# Side-chain swaps in a minibinder against SUKH-1

## The starting design and how it sits

The starting design is a helical minibinder of 81 residues, and its target is SUKH-1, an SMI1/KNR4 family protein from Eubacteriales. All structures and binding outcomes here come from a predictive model, not from experiments.

Target sequence: MRSETIKLLKNLIDSTSSELNIHDYTGMTGLLSNDYRDFLNQYNGGEGNIGENTYLHLWNFEDIEELNDDYGSAEFLTDIILIGSDGGDAAYGINSKGKYIEVPFIGMDDDEVNVIAGDFDGFIEYLNNKQ

Starting design: SERKRRLREIIEMVEERKPEPPYPDPFFVKLYAELTKLAEAGDSPEVQEAINLAVALFNGEADDLEGLNRIEAIARELLAE

Here is the predicted structure of the unmutated complex.
Amino acid sequence: MRSETIKLLKNLIDSTSSELNIHDYTGMTGLLSNDYRDFLNQYNGGEGNIGENTYLHLWNFEDIEELNDDYGSAEFLTDIILIGSDGGDAAYGINSKGKYIEVPFIGMDDDEVNVIAGDFDGFIEYLNNKQ
Amino acid sequence: SERKRRLREIIEMVEERKPEPPYPDPFFVKLYAELTKLAEAGDSPEVQEAINLAVALFNGEADDLEGLNRIEAIARELLAE
């Protein structure tokens, strides 16, 4: 994770701390990318503002599978695990290629998926620049 | 019929809604999804009204009690047809 990314996450990661040693990625959590697993082990999620226009809530590891079940993501999306939201209609997730995606909660469908970044640093940069 | 089955499921969803949802509320995401499936099985102006209410409820732009009561009333009227 780059130092610029850490600066952008400061409010989100200052609200959480973790000594989590997540090593059992079964079921849907097997879709979590390596860089996201590293993030979860260090901070285990969090929430706060990114840039001037975007709120980000990244779910705790222990909640991820249940929230995907609650939203019914597997019914509408192929090989995507959701990891968080903007507190509104934007859901964020990871696809089978380890890429970060954005999709609406309302009208959730594979056709509505937008690949927004190739890694976690890029994902946070996208949100920093989002209007 | 499939339409009548979906109407019964929507009524049950509304009546059994839990009081402490995560945010954003998955209930409205699922309600919207079920209402769009209902429209595919047999659309009408009343079904479209229910869909618009679900979106407004998801966005916090309508009162939960009034909006959910109206959606349930729509479903019960359509079921009785």

The binder's second helix supplies most of the interface. Its Pro26, Val29 and Lys30 gather around target Tyr71, while Tyr32 meets target Ile106 and Gly107. Further along, Ala33 touches target Phe76 and Lys37 forms a salt bridge with target Glu75.

From the third helix, Phe58 rests against target loop residues Gly88, Asp89, Phe105 and Ile106. A binder loop, Pro22 to Pro24, reaches target Leu67, Tyr71, Gly87 and Phe105.

Each mutant is made from, and compared with, the working design, meaning the best so far. Swaps always name binder residues.

## Arg5→Glu + Pro26→His

Arg5→Glu + Pro26→His leaves computed binding about level. Position 5 makes no lasting target contact, and histidine lies against target Asp70 and Tyr71 as proline does. Binder Pro22 and Tyr23 lose their contacts at no evident net cost. Neither swap is kept.

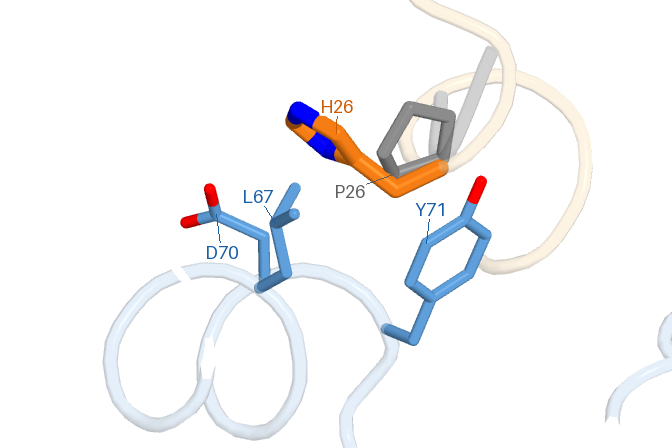
Pro26→His near target Leu67, Asp70 and Tyr71, with the old side chain gray, the new one orange and target residues blue. In every panel, a dashed line is a polar contact in that particular model; only those that persist from model to model count as bonds in the text.

## Pro24→Val

Pro24→Val makes a far poorer predicted binder and is dropped. The loop proline touches target Tyr71 and Phe105, and its backbone hydrogen-bonds to that tyrosine. With valine, the model cannot place the binder reliably, perhaps because proline's ring helps shape the loop.

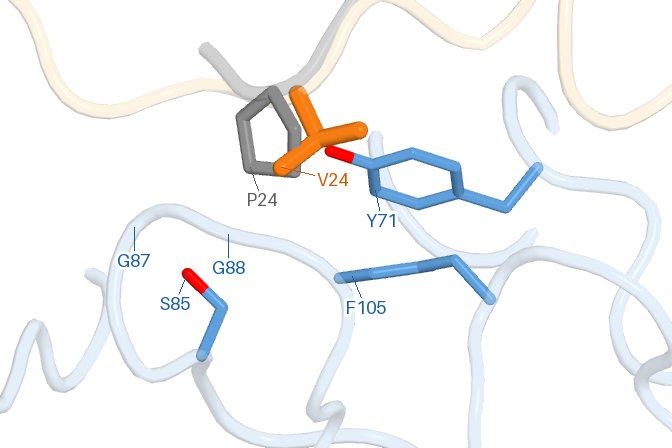
Pro24→Val with target Tyr71, Ser85, Gly87, Gly88 and Phe105.

## Asp25→Pro

With Asp25→Pro, computed binding goes up, and this mutant becomes the working design. Both residues only graze target Tyr71, and binder Pro22 and Tyr23 lose their contacts, so the interface does not explain the gain. Proline often suits the start of a helix and may steady this one.

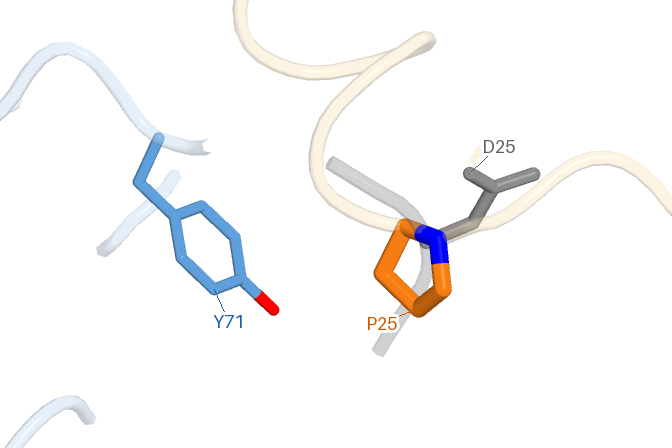
Asp25→Pro beside target Tyr71.

## Val29→Thr

The Val29→Thr mutant is expected to be a weaker binder, so valine stays. Both side chains sit against target Tyr71 and Phe105. Threonine has nearly valine's shape but trades a methyl for a hydroxyl, which probably pays a price for leaving water to lie against aromatic rings.

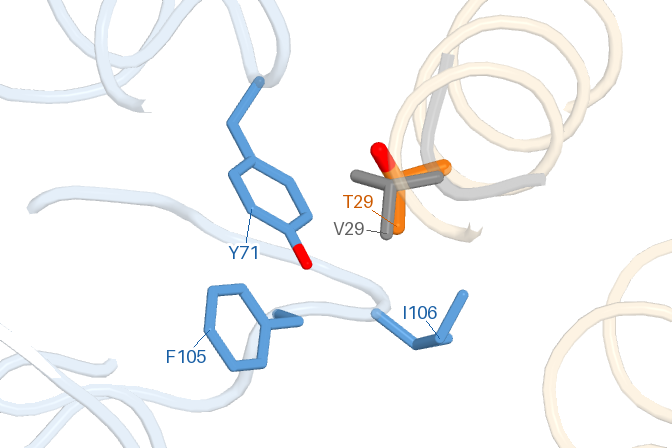
Val29→Thr with target Tyr71, Phe105 and Ile106.

## Ala41→Leu

Ala41→Leu makes little difference to predicted binding and is set aside. Neither residue engages the target from this spot on the second helix, so the extra hydrophobic bulk finds no partner there. Binder Glu34 comes near the like-charged target Glu75 without an apparent penalty.

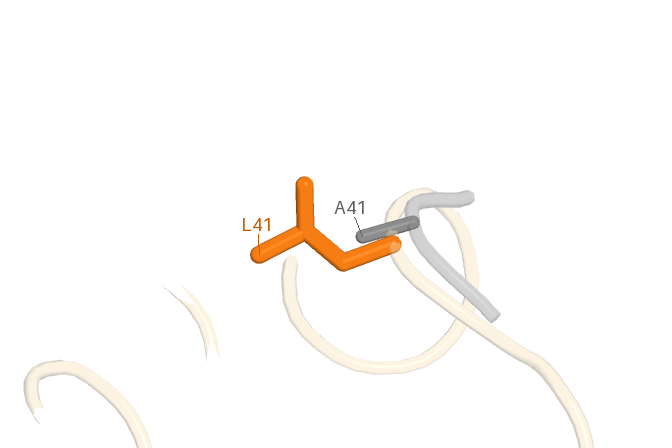
Ala41→Leu, with no target residue near enough to draw.

## Lys37→Tyr + Phe58→Thr

Carrying Lys37→Tyr + Phe58→Thr, the design is far less likely to bind, by the model, and the pair is rejected. One swap removes the charge that pairs with target Glu75, and the other removes the ring that lies against the target's loops. No dependable pose remains, and either swap or both could be responsible.

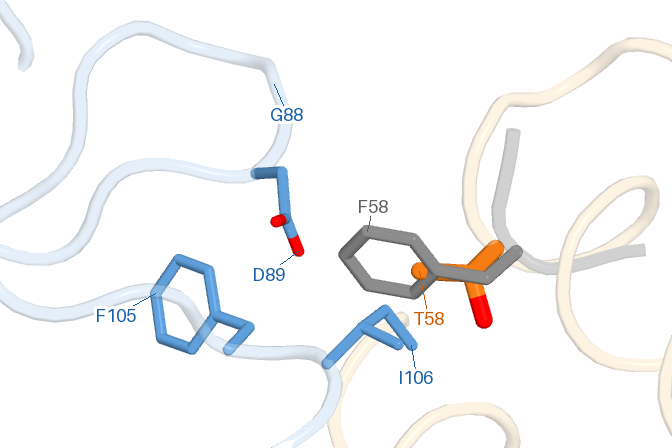
Phe58→Thr with target Gly88, Asp89, Phe105 and Ile106.

## Pro26→Met

Computed binding goes down with Pro26→Met, so proline remains. Methionine keeps contact with target Tyr71 but leaves Asp70 for Gly87 and Phe105, and the binder shifts.

New contacts appear, including a salt bridge from binder Lys30 to target Asp70 and a hydrogen bond from binder Tyr32 to the backbone of target Gly107. However, binder Ala33 leaves target Phe76, and binder Lys37 loses target Glu75. The long side chain seems to draw the helix into a less favorable position.

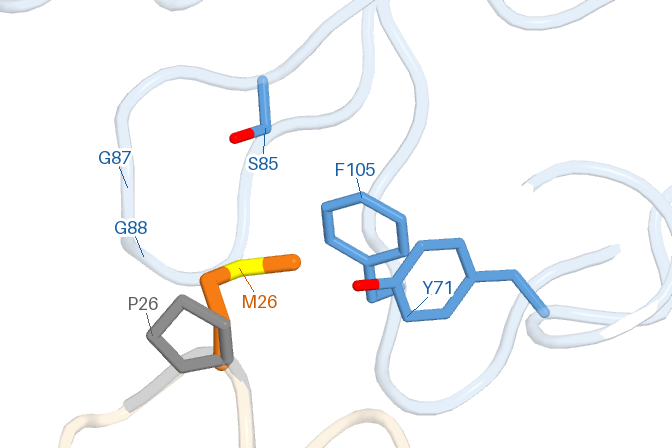
Pro26→Met, with the old binder laid onto the new pose, near target Tyr71, Ser85, Gly87, Gly88 and Phe105.

## Lys37→Arg

Lys37→Arg gives an about equally good predicted binder and is not adopted. Arginine preserves the salt bridge to target Glu75 and adds contact with target Phe76. This suggests that either positive side chain serves, and that the added contact is worth little.

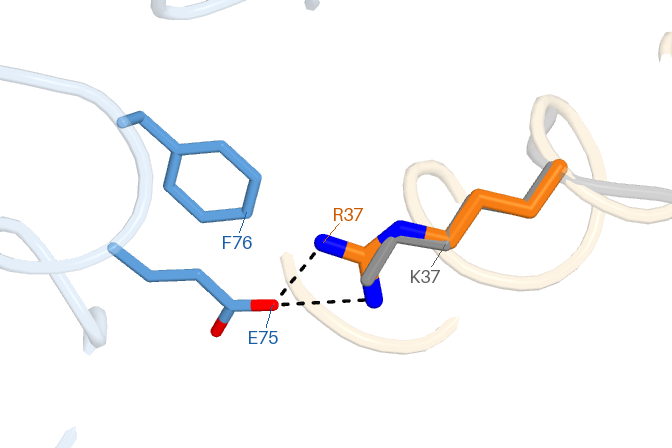
Lys37→Arg beside target Glu75 and Phe76.

## Pro26→His + Glu40→Ala

After Pro26→His + Glu40→Ala, computed binding hardly moves, and the working design stands. Histidine again takes over proline's contacts with target Asp70 and Tyr71. Position 40, on the second helix, has no consistent target partner before or after.

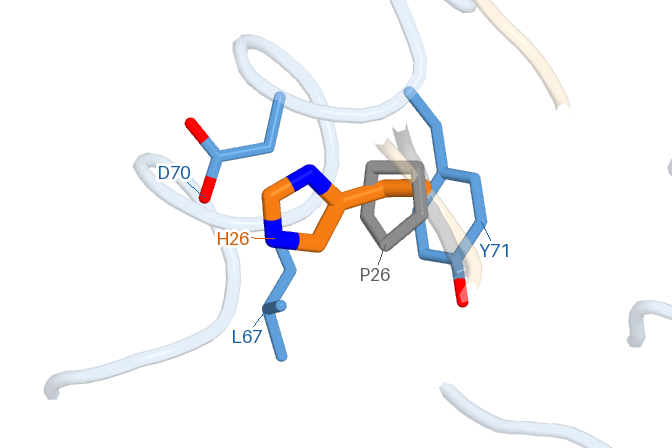
Pro26→His with target Leu67, Asp70 and Tyr71.

## Pro26→Leu + Tyr32→Phe

Pro26→Leu + Tyr32→Phe is expected to be a much weaker binder and is discarded. Beforehand, the proline meets target Asp70 and Tyr71, and the tyrosine meets target Ile106. Afterward, the binder's placement is uncertain. Branched leucine may fit badly, or the tyrosine hydroxyl may matter, but this mutant cannot separate the two.

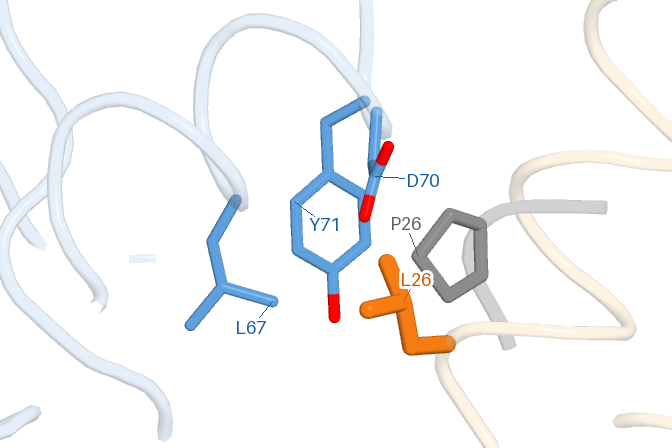
Pro26→Leu with target Leu67, Asp70 and Tyr71.

## Ala33→Gln + Asn59→Asp

Ala33→Gln + Asn59→Asp sends computed binding sharply up, and both swaps join Pro25 in the working design. Glutamine retains alanine's contact with target Phe76 and reaches far enough to hydrogen-bond to the backbone of target Tyr71. Binder Lys30 meanwhile loses its hydrogen bond to the backbone of target Asp69.

Position 59, on the third helix, holds no persistent target contact in either form. The glutamine's new bond is therefore a plausible explanation, but neither swap is tested alone, so the credit belongs to the pair.

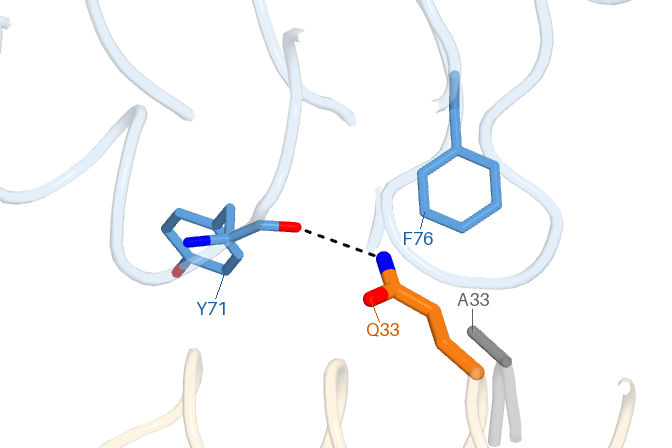
Ala33→Gln beside target Tyr71 and Phe76.

## Pro26→Lys + Phe58→Met

A far poorer predicted binder results from Pro26→Lys + Phe58→Met, and neither swap is retained. Flexible chains replace the proline at target Asp70 and Tyr71 and the flat ring at the target's loops. The model settles on no trustworthy arrangement, leaving each swap's share of the loss unknown.

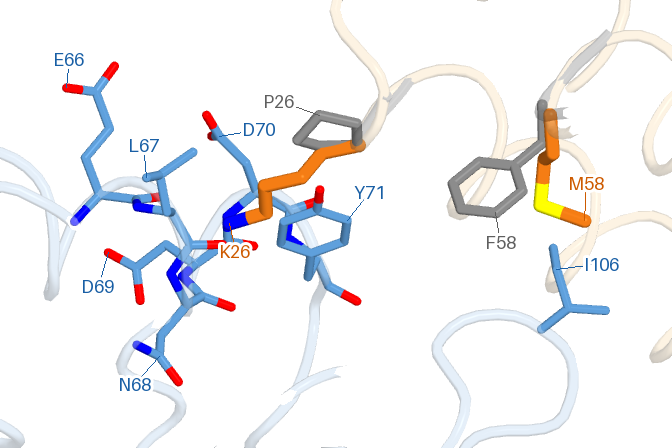
Pro26→Lys + Phe58→Met, laid onto the earlier design's pose, with target Glu66 through Tyr71 and Ile106.

## Ser1→Asn + Pro26→Ser

With Ser1→Asn + Pro26→Ser, the design is about as likely to bind, by the model, and the pair is not carried forward. The first residue has no stable hold on the target, and little serine maintains proline's contacts with target Asp70 and Tyr71.

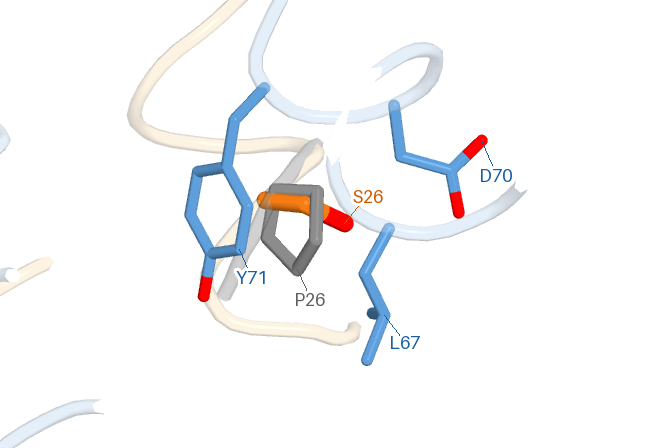
Pro26→Ser with target Leu67, Asp70 and Tyr71.

## Phe58→Val

Computed binding falls steeply with Phe58→Val, so phenylalanine stays. Its ring spans target Gly88, Asp89, Phe105 and Ile106, whereas valine reaches only Ile106. Binder Val55 also comes to touch that isoleucine, and binder Asp59 ends up near target Asp89, where the like charges may repel. This lone swap isolates position 58, which appears to need a broad side chain.

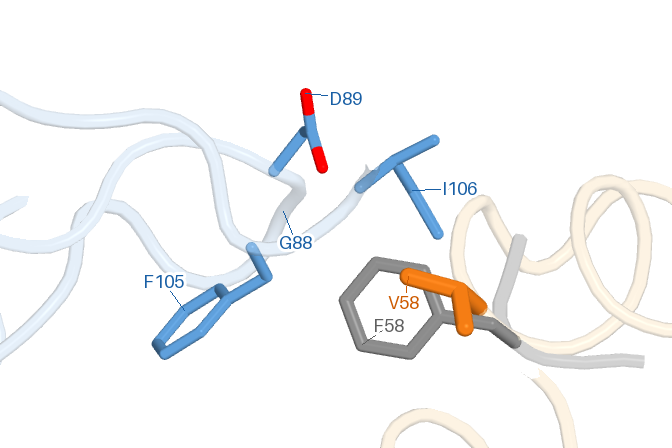
Phe58→Val with target Gly88, Asp89, Phe105 and Ile106.

## Lys30→Gln

Lys30→Gln yields a poorer predicted binder and is passed over. Lysine only brushes target Asp70, Gly72 and Glu75, while glutamine lies against Asp70 and hydrogen-bonds to its backbone. Binder Val29, however, loses target Phe105. That loss, or the removal of a positive charge near acidic residues, may outweigh the new bond.

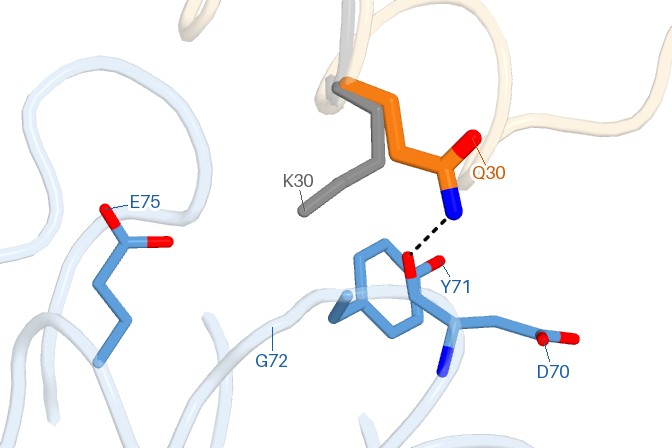
Lys30→Gln with target Asp70, Tyr71, Gly72 and Glu75.

## Pro26→Ser

On its own, Pro26→Ser leaves predicted binding essentially unchanged, and the working design keeps proline. Contact with target Asp70 and Tyr71 persists, so the proline ring itself seems dispensable here.

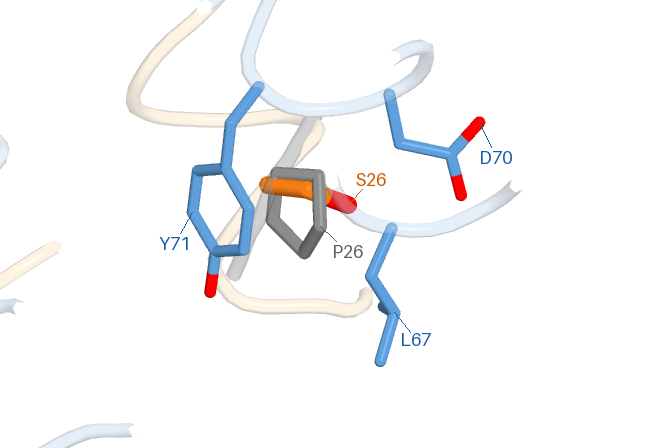
Pro26→Ser beside target Leu67, Asp70 and Tyr71.

## Ala75→Leu

The Ala75→Leu mutant is expected to bind about as strongly as the working design and is not taken up. This position lies on the binder's fourth helix, where neither side chain has regular contact with the target.

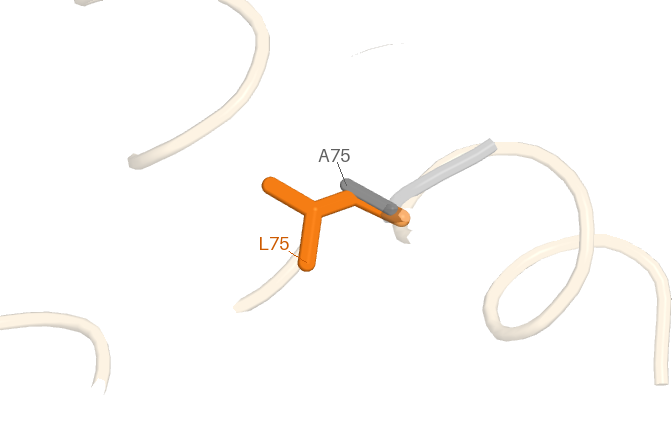
Ala75→Leu, with no target residue within drawing range.

## Pro26→Ser + Ala41→Leu

Combining Pro26→Ser + Ala41→Leu holds computed binding roughly steady, and neither is kept. Serine still meets target Asp70 and Tyr71, and leucine still finds no target partner, matching how each behaves alone.

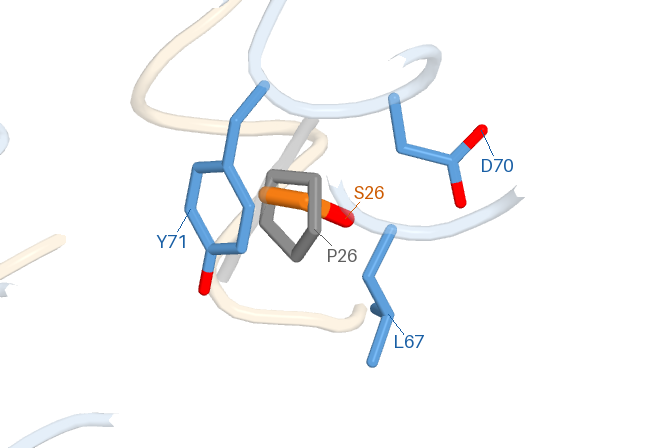
Pro26→Ser near target Leu67, Asp70 and Tyr71.

## The final design

The best design overall carries Asp25→Pro + Ala33→Gln + Asn59→Asp. It is a far better predicted binder than the start, and its interface is modelled with confidence.

Final design: SERKRRLREIIEMVEERKPEPPYPPPFFVKLYQELTKLAEAGDSPEVQEAINLAVALFDGEADDLEGLNRIEAIARELLAE

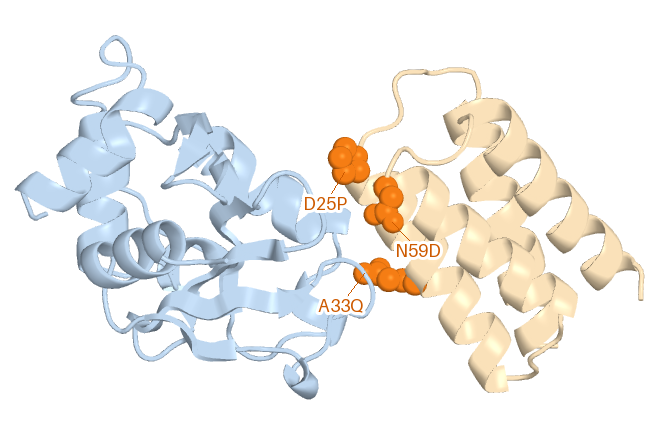
The whole final complex, with the target pale blue, the binder pale orange and side chains that differ from the start as orange spheres.

## What this target wants from a binder

The predictions favor hydrophobic contact at the center: Val29 against target Tyr71 and Phe105, and the broad ring of Phe58 across target Gly88, Asp89, Phe105 and Ile106. Binder Tyr32 also covers target Ile106, though it is never tested alone.

Around this center, they favor Gln33, which reaches the backbone of target Tyr71, together with binder Asp59. Lysine or arginine at binder position 37 pairs with target Glu75, and lysine is preferred to glutamine at position 30. Prolines suit binder positions 24 and 25, while position 26 accepts proline, serine or histidine against target Asp70 and Tyr71.

By the model, the things to avoid in the binder are a small side chain at 58, a polar one at 29, valine at 24 and methionine at 26. Leucine and lysine at 26 are suspect, but appear only alongside other swaps. Added bulk away from the interface, at 41 or 75, brings no predicted benefit.